# Fitting an antibody to a Claviceps Cyanovirin-N domain protein

The target, a Cyanovirin-N domain-containing protein from Claviceps: MHAISLLAFLLPLVAARNHKQCDCWSFNDPDGWGYNTGLTHYVCNNYYSEKKTALYDDGLGRCLSRNEQIDGDEWQLLCQQAGQNGYHAITADGDIDLSSPKEYRKDVFGHCLK

The starting binder, an antibody Fv: VH: QVQLQESGPGLVAPSQSLSITCTVSGFSLTDSGVNWVRQPPGKGLEWLGMILSSGTTAYNSALKSRLSISKDNSKSQVFLKMNSLHTDDTARYYCARNVSMIMDYWGQGTTVTVSS VL: DIVLTQSPASLSASVGETVTITCRASGNIGDLVAWYQQKQGKSPQLLVYYTDELADGVPSRFSGSGSGTQYSLKINSLQPDDFGSYYCQHNLRLPYTFGGGTKLEIK

Co-folded model of the target and the binder:
Amino acid sequence: MHAISLLAFLLPLVAARNHKQCDCWSFNDPDGWGYNTGLTHYVCNNYYSEKKTALYDDGLGRCLSRNEQIDGDEWQLLCQQAGQNGYHAITADGDIDLSSPKEYRKDVFGHCLK
Amino acid sequence: QVQLQESGPGLVAPSQSLSITCTVSGFSLTDSGVNWVRQPPGKGLEWLGMILSSGTTAYNSALKSRLSISKDNSKSQVFLKMNSLHTDDTARYYCARNVSMIMDYWGQGTTVTVSS
Amino acid sequence: DIVLTQSPASLSASVGETVTITCRASGNIGDLVAWYQQKQGKSPQLLVYYTDELADGVPSRFSGSGSGTQYSLKINSLQPDDFGSYYCQHNLRLPYTFGGGTKLEIK
Repeated sequence: MHAISLLAFLLPLVAARNHKQCDCWSFNDPDGWGYNTGLTHYVCNNYYSEKKTALYDDGLGRCLSRNEQIDGDEWQLLCQQAGQNGYHAITADGDIDLSSPKEYRKDVFGHCLK
Repeated sequence: QVQLQESGPGLVAPSQSLSITCTVSGFSLTDSGVNWVRQPPGKGLEWLGMILSSGTTAYNSALKSRLSISKDNSKSQVFLKMNSLHTDDTARYYCARNVSMIMDYWGQGTTVTVSS
Repeated sequence: DIVLTQSPASLSASVGETVTITCRASGNIGDLVAWYQQKQGKSPQLLVYYTDELADGVPSRFSGSGSGTQYSLKINSLQPDDFGSYYCQHNLRLPYTFGGGTKLEIK
């Protein structure tokens, strides 16, 4: 029952674009497709926070880059890889909690806004 | 216009390594990524992996231990390396431009034969 | 891995006919389906992406459709240049996979 694709409505075939805001969507039994704030937080902090190119915003549940430094194709690939390989929780201080159990999501796509 | 061209060794012995170069023109490797796909004789297509404009890579898990994809942006070249070749690695190898995880332009491919 | 099963595996048709090729996925692929045409001895060429979007320069007699696990490519009014092999492909999860192909031959 996986009947949604936000990417089909957004992306003509053009070169990869940089974005200000991105999140990961996953299929979550039994609720269906939805934002995955845990996965989004992990991808944002594991791949963008040390480079200071983006920061996770708890209020929006999105990874934010004021300088438009999130490549949409990279974001989607990183969401998919992290979901399939497993991702850890993030502590209140923004660190990856390596002691937490990994979560897995097979069906994941990245979604970016201007 | 957008073009991709593969260059490879032709014939390679089993247990050796394969190196193929994809040379691109009409776009920059800083703007778009590249996929690698192979096609054994008379058979279908198999996705091998990709490298994105950022340099981030992904690989087909069945082949991941033997594959490496890299690039040189200044030379407009993408490199595929595959170790520990078997005869069933005989195929035509393609590179294709990646846009939104879709392969919109393909090279002509290069045939690699793995044989003693 | 998501397996894409194409049917039919081969098909003979005459110029002017309409044909439909199907692609069934082993799991829901969220409309993330592309179709490629490969003529004998040539490289693949993109026809359709995101289920139903035509690539630049592709004639409107090609159309894609589907949802969930079932997708189709329809070719209206076949032309001599349309004969070759057709592949579906998904990009929802890694690894990205192709269907086994459908060979379209002229009668």

Numbering runs sequentially along each chain, and binder residues are marked VH or VL. Every structure and effect described here comes from computation, not experiment.

The site centres on a target helix carrying Asp73, Glu74, Leu77, Gln80 and Gln81. CDR-H2 and CDR-H3 sit against its acidic end, while CDR-L3 meets the glutamines and reaches toward Lys106 and Asp107. CDR-L1 and CDR-L2 face the target's leucine-rich N-terminal stretch.

## CDR-L3 and CDR-H2

Consider VL L92V. Relative to the starting design, predicted affinity is raised. Valine keeps leucine's contacts with the target's Trp33 and Asp107, but its backbone hydrogen bond moves from Gln80 to the backbone of Val108. The shorter side chain may let the loop settle closer to that strand. This variant becomes the best design so far.

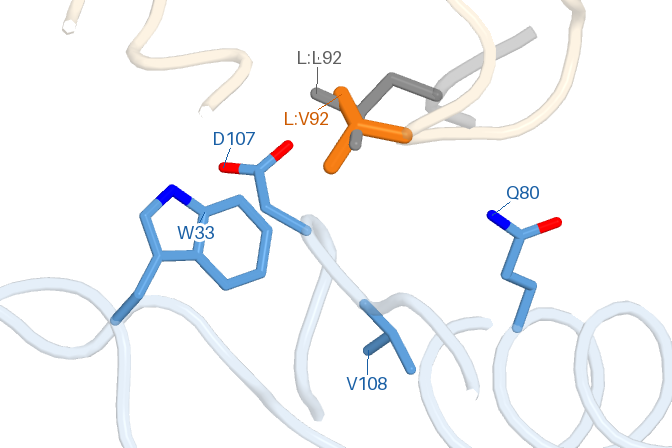
VL L92V beside the target's Trp33, Gln80, Asp107 and Val108, with the old side chain in gray, the new in orange and target residues in blue. Throughout, dashed lines are the polar contacts of just the one model drawn; a bond that most other predictions lack is treated as absent in the text.

If VH S54F goes ahead, the best design so far is expected to remain the better binder. Serine hydrogen-bonds to the target's Glu74, whereas phenylalanine only leans against it, probably a poor trade beside a carboxylate.

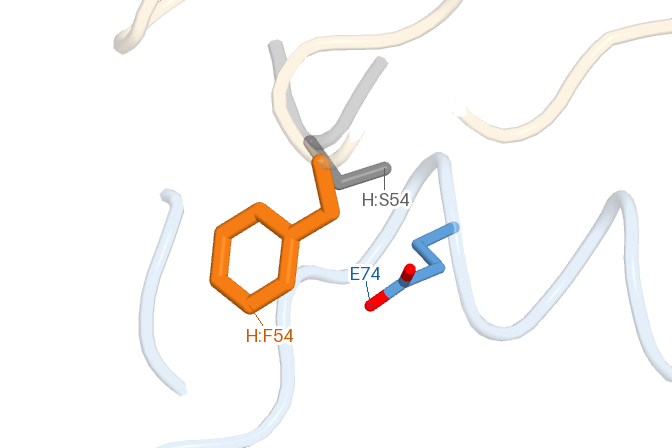
VH S54F next to the target's Glu74.

With the best design so far as the baseline, VH S54N sharply lowers predicted affinity. No reliable bound arrangement emerges. Asparagine could in principle donate a hydrogen bond to Glu74 as serine does, so the size of the drop is unexplained.

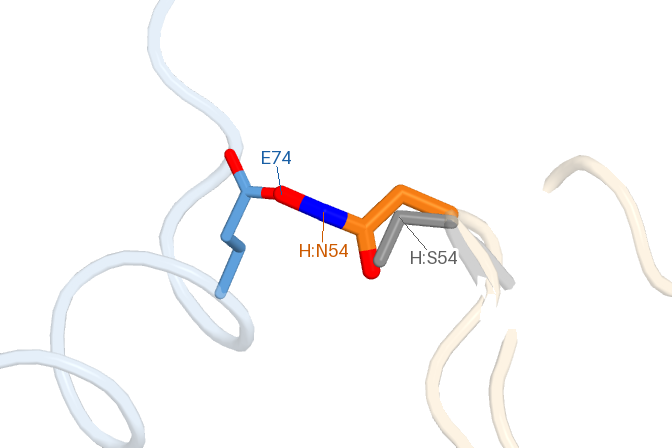
VH S54N with the target's Glu74.

After VL Y96F, the binder is predicted to hold the target more loosely. Tyrosine's hydroxyl bonds to the target's Gln80. Phenylalanine still touches that residue but cannot make the bond, suggesting that the hydroxyl matters.

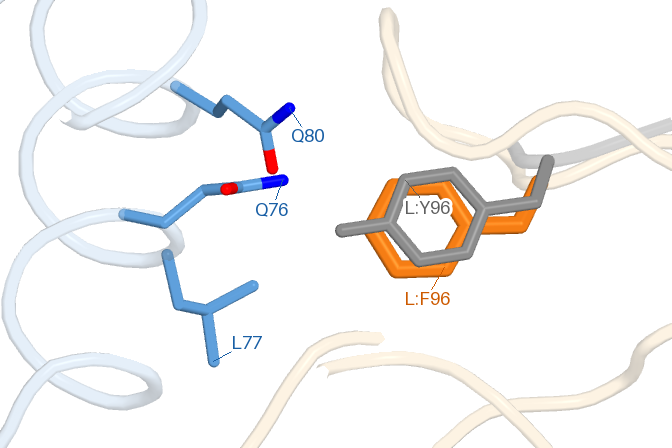
VL Y96F facing the target's Gln76, Leu77 and Gln80.

Consider VL R93E. Predicted affinity falls far below that of the best design so far. Arginine rests against the target's Lys106 and forms a salt bridge with Asp107, while the glutamate variant yields no dependable complex. Facing Asp107 with a like charge probably outweighs any attraction to the lysine.

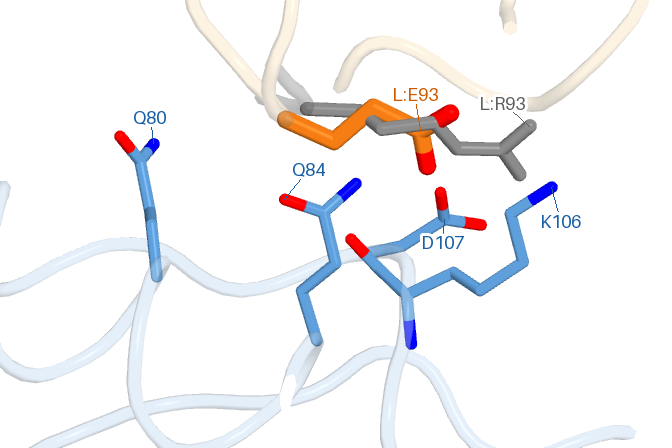
VL R93E near the target's Gln80, Gln84, Lys106 and Asp107.

If VH T57M goes ahead, it should roughly match the best design so far in predicted binding. Both residues hydrogen-bond to the target's Gln81 through their backbone, so the side chain seems to matter little. VH Thr57 stays.

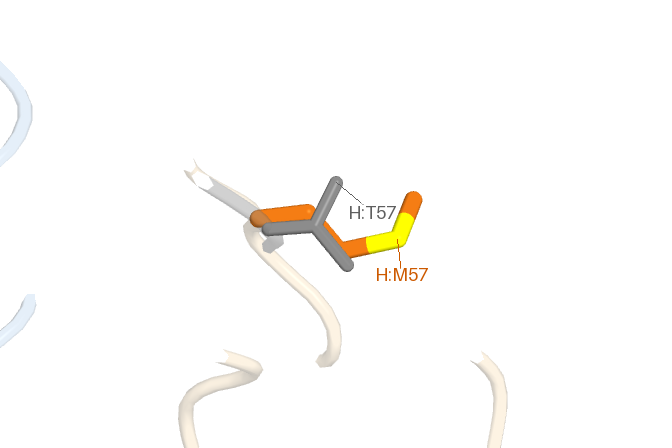
VH T57M, with no target residue near enough to be drawn.

Against the same baseline, VH S54R leaves predicted affinity about level. Arginine replaces serine's hydrogen bond to the target's Glu74 with a salt bridge, touches Asp71, and bonds to Asn18 and the backbone of Gln69. The cost of immobilizing a long, well-hydrated side chain may cancel those gains. The substitution is not kept.

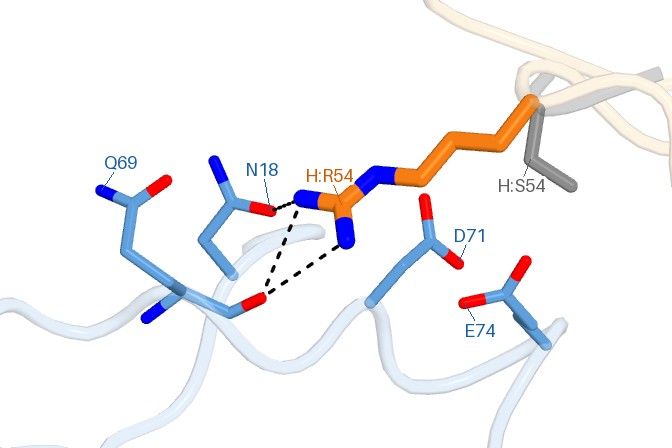
VH S54R among the target's Asn18, Gln69, Asp71 and Glu74.

## CDR-H3 and CDR-H1

After VH M101F, the binder is predicted to hold the target more tightly. Methionine lies against the target's Asp73, Gln76 and Leu77, and phenylalanine keeps Asp73 and Gln76. Some other VH contacts lapse, but CDR-L1 gains ground: VL Gly30 bonds backbone to backbone with the target's Leu6, VL Asp31 meets Ser5, and VL Leu32 meets Leu7. The rigid ring may help by adjusting how the whole Fv sits. It joins VL Val92 in the best design so far.

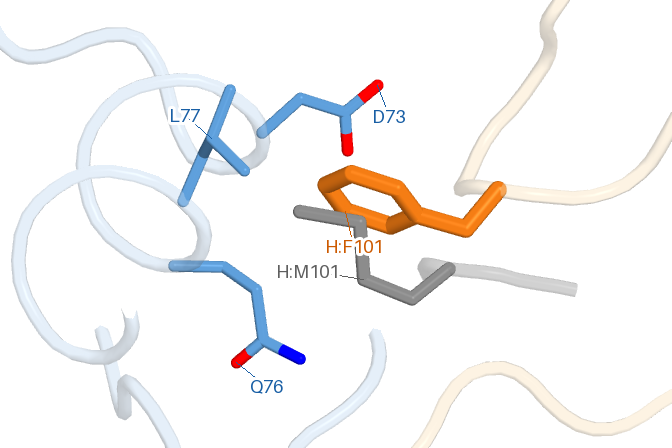
VH M101F against the target's Asp73, Gln76 and Leu77.

Consider VH D31Y. Relative to this new best design, computed affinity is lowered. Aspartate only grazes the target's Arg17, and the tyrosine variant makes a backbone hydrogen bond to it. However, a complementary charge is gone, as are the new CDR-L1 contacts with Ser5, Leu6 and Leu7. Either loss could be responsible.

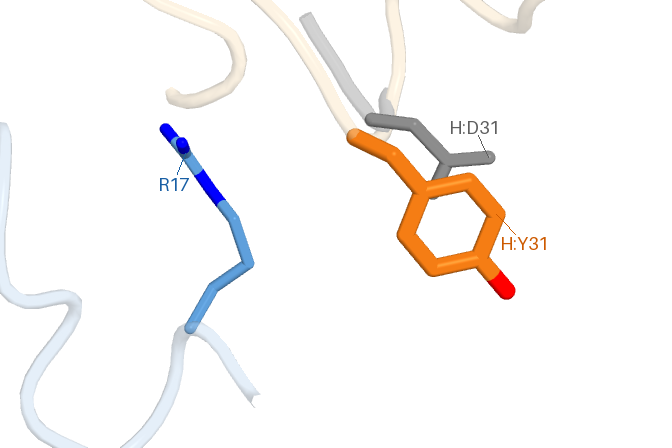
VH D31Y beside the target's Arg17.

## Around CDR-L2 and CDR-H2

If VL Y49K goes ahead, the best design so far keeps its lead in predicted binding. This framework tyrosine rests on the target's Leu13, while lysine finds no lasting partner. A charged, flexible chain is probably a poor substitute for the ring, and the bond from VL Gly30 to Leu6 also disappears.

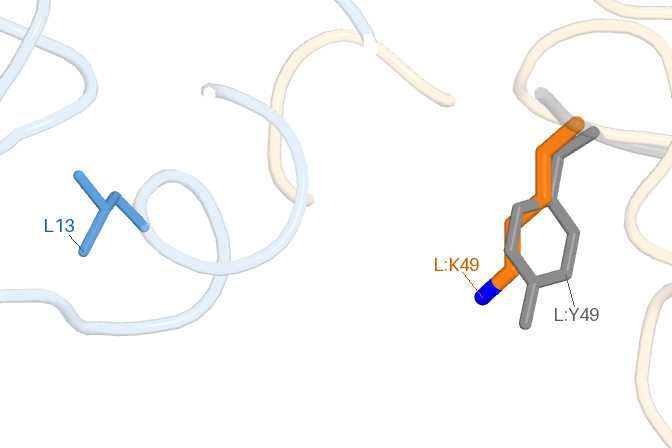
VL Y49K near the target's Leu13.

Compared with the best design so far, VH A58S lowers predicted affinity. Serine touches the target's Leu77 just as alanine does, but brings a hydroxyl to a greasy surface that cannot bond with it. That may explain the decline, along with lost backbone bonds from VH Ser100 to Asp73 and VL Gly30 to Leu6.

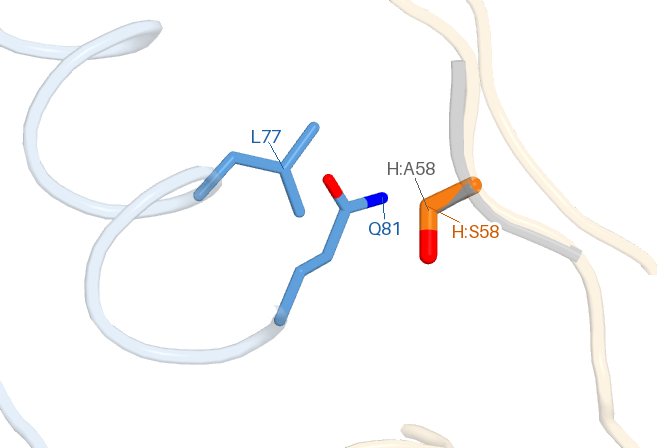
VH A58S beside the target's Leu77 and Gln81.

After VL Y49L, the modelled hold on the target is looser. Leucine preserves tyrosine's contact with the target's Leu13, so a hydrophobic touch there is apparently not enough. As with lysine, the bond from VL Gly30 to Leu6 is lost, hinting that the tyrosine helps position the neighbouring loops.

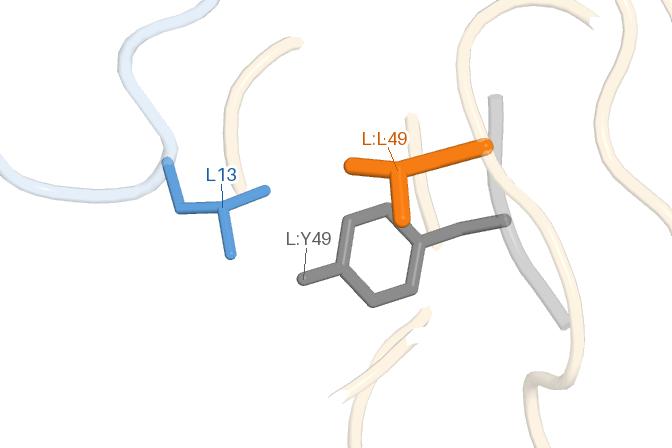
VL Y49L with the target's Leu13.

Consider VL Y50V. Predicted affinity is lower than for the best design so far. Tyrosine covers the target's Leu7 and Leu10, whereas valine touches Ser5 in a shifted complex where CDR-L1 also lets go of Leu7. Valine is probably too small to cover this hydrophobic patch.

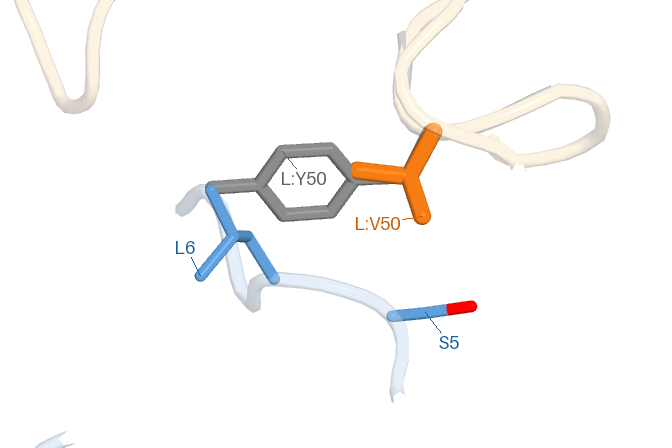
VL Y50V near the target's Ser5 and Leu6, with the old binder laid onto the new pose.

If VH S54D goes ahead, the best design so far is expected to be much the better binder. No credible docking emerges. Aspartate replaces serine's hydrogen-bond donor with a negative charge beside the target's Glu74. Repulsion is plausible, though neutral asparagine fares very poorly too, so charge may not be the whole story.

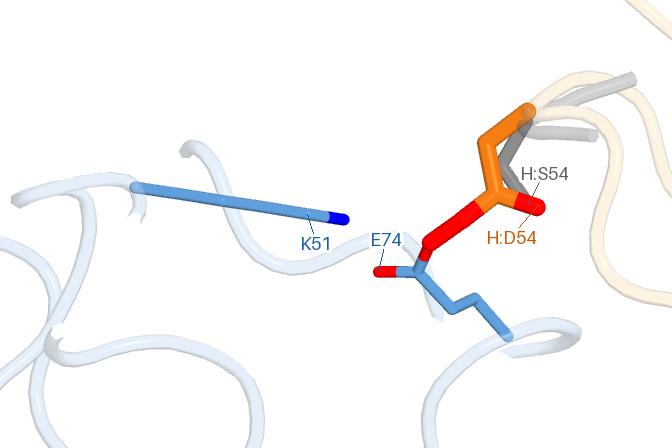
VH S54D near the target's Lys51 and Glu74.

Against the same baseline, VH S54T raises predicted affinity. Threonine keeps serine's hydrogen bond to the target's Glu74 and adds packing against Asp71 and Glu74, presumably thanks to its extra methyl group. VH Met50 and Phe101 regain Leu77, while VH Val99 and VL Tyr49 release Leu13. The best design so far now carries VH Thr54 as well.

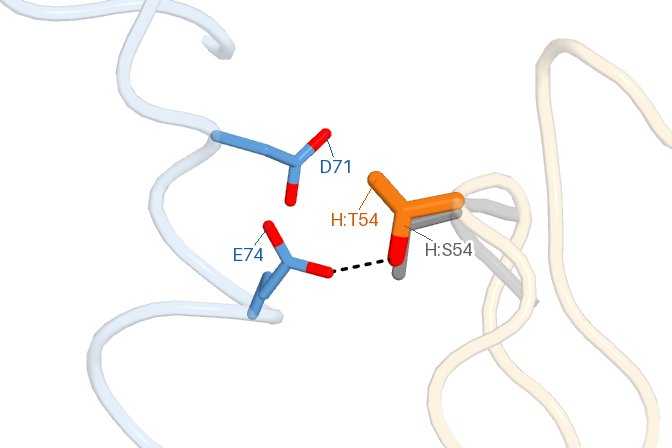
VH S54T against the target's Asp71 and Glu74.

## CDR-L1

After VL L32V, the binder is predicted to grip less tightly than that design does. Leucine nestles among the target's Leu6, Leu7, Leu10 and Phe109, but valine reaches only Leu10. Shortening the side chain likely leaves this hydrophobic cluster underfilled.

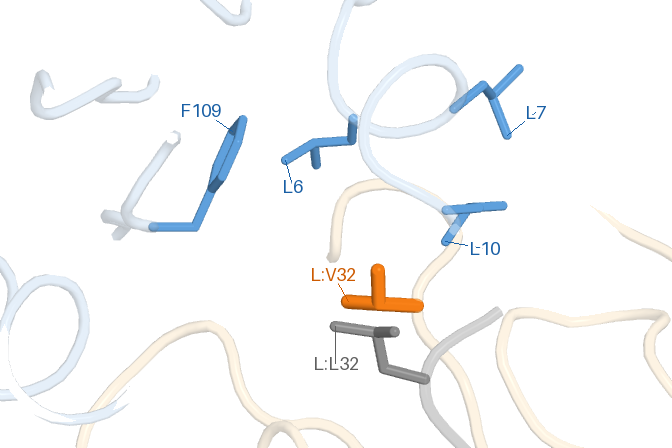
VL L32V among the target's Leu6, Leu7, Leu10 and Phe109.

Consider VL I29L. Relative to the best design so far, computed affinity drops. Isoleucine just brushes the target's Leu6, and leucine just brushes Trp33. Yet the binder shifts, and VH Ser53 loses Arg17 while VH Thr56 loses packing on Glu74 and Leu78. The local contacts explain little, so a change in loop shape is one possibility.

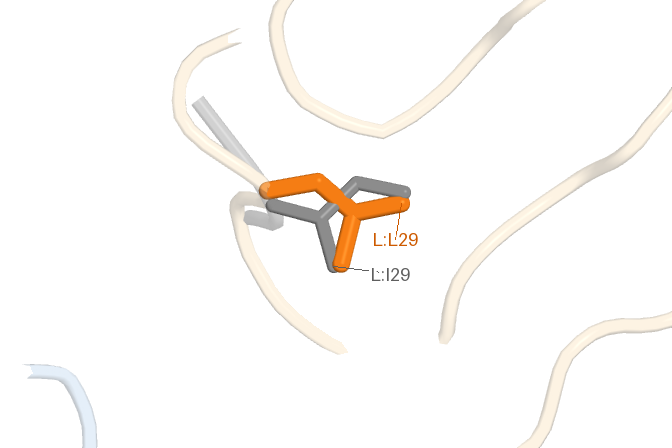
VL I29L, with the old binder laid onto the new pose and no target residue near enough to be drawn.

## What the target wants

The best design overall combines VL L92V, VH M101F and VH S54T. It is predicted to bind far better than the start, with moderate confidence in the modelled interface.

Its sequence: VH: QVQLQESGPGLVAPSQSLSITCTVSGFSLTDSGVNWVRQPPGKGLEWLGMILSTGTTAYNSALKSRLSISKDNSKSQVFLKMNSLHTDDTARYYCARNVSFIMDYWGQGTTVTVSS VL: DIVLTQSPASLSASVGETVTITCRASGNIGDLVAWYQQKQGKSPQLLVYYTDELADGVPSRFSGSGSGTQYSLKINSLQPDDFGSYYCQHNVRLPYTFGGGTKLEIK

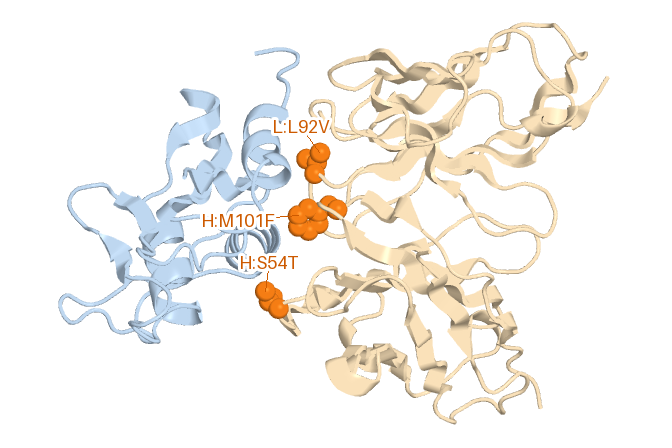
The final complex, with the target in pale blue, the binder in pale orange and the side chains that differ from the start as orange spheres.

Along the central helix, the predictions favor well-placed hydroxyls: VH Thr54 for the target's Glu74 and VL Tyr96 for Gln80. Around Leu77 they favor nonpolar side chains, with phenylalanine at VH 101 and alanine at VH 58. VH 57 works through its backbone and tolerates methionine.

At the target's N-terminal stretch, they favor leucine at VL 32 and tyrosine at VL 50, with VL Ile29 and Tyr49 left intact. Compact VL Val92 ends up against Leu6 and Phe109. The backbone bond from VL Gly30 to Leu6 looks worth preserving, since it vanishes in many of the variants predicted to be weaker. At the edges, opposite charges are favored: VL Arg93 for the target's Asp107, and VH Asp31, which forms a salt bridge with Arg17 in the final model.

The predictions argue most strongly against glutamate at VL 93 and aspartate or asparagine at VH 54. They also discourage phenylalanine in place of the hydroxyl-bearing residues at VH 54 and VL 96, and trimming the side chains that cover the target's Leu7.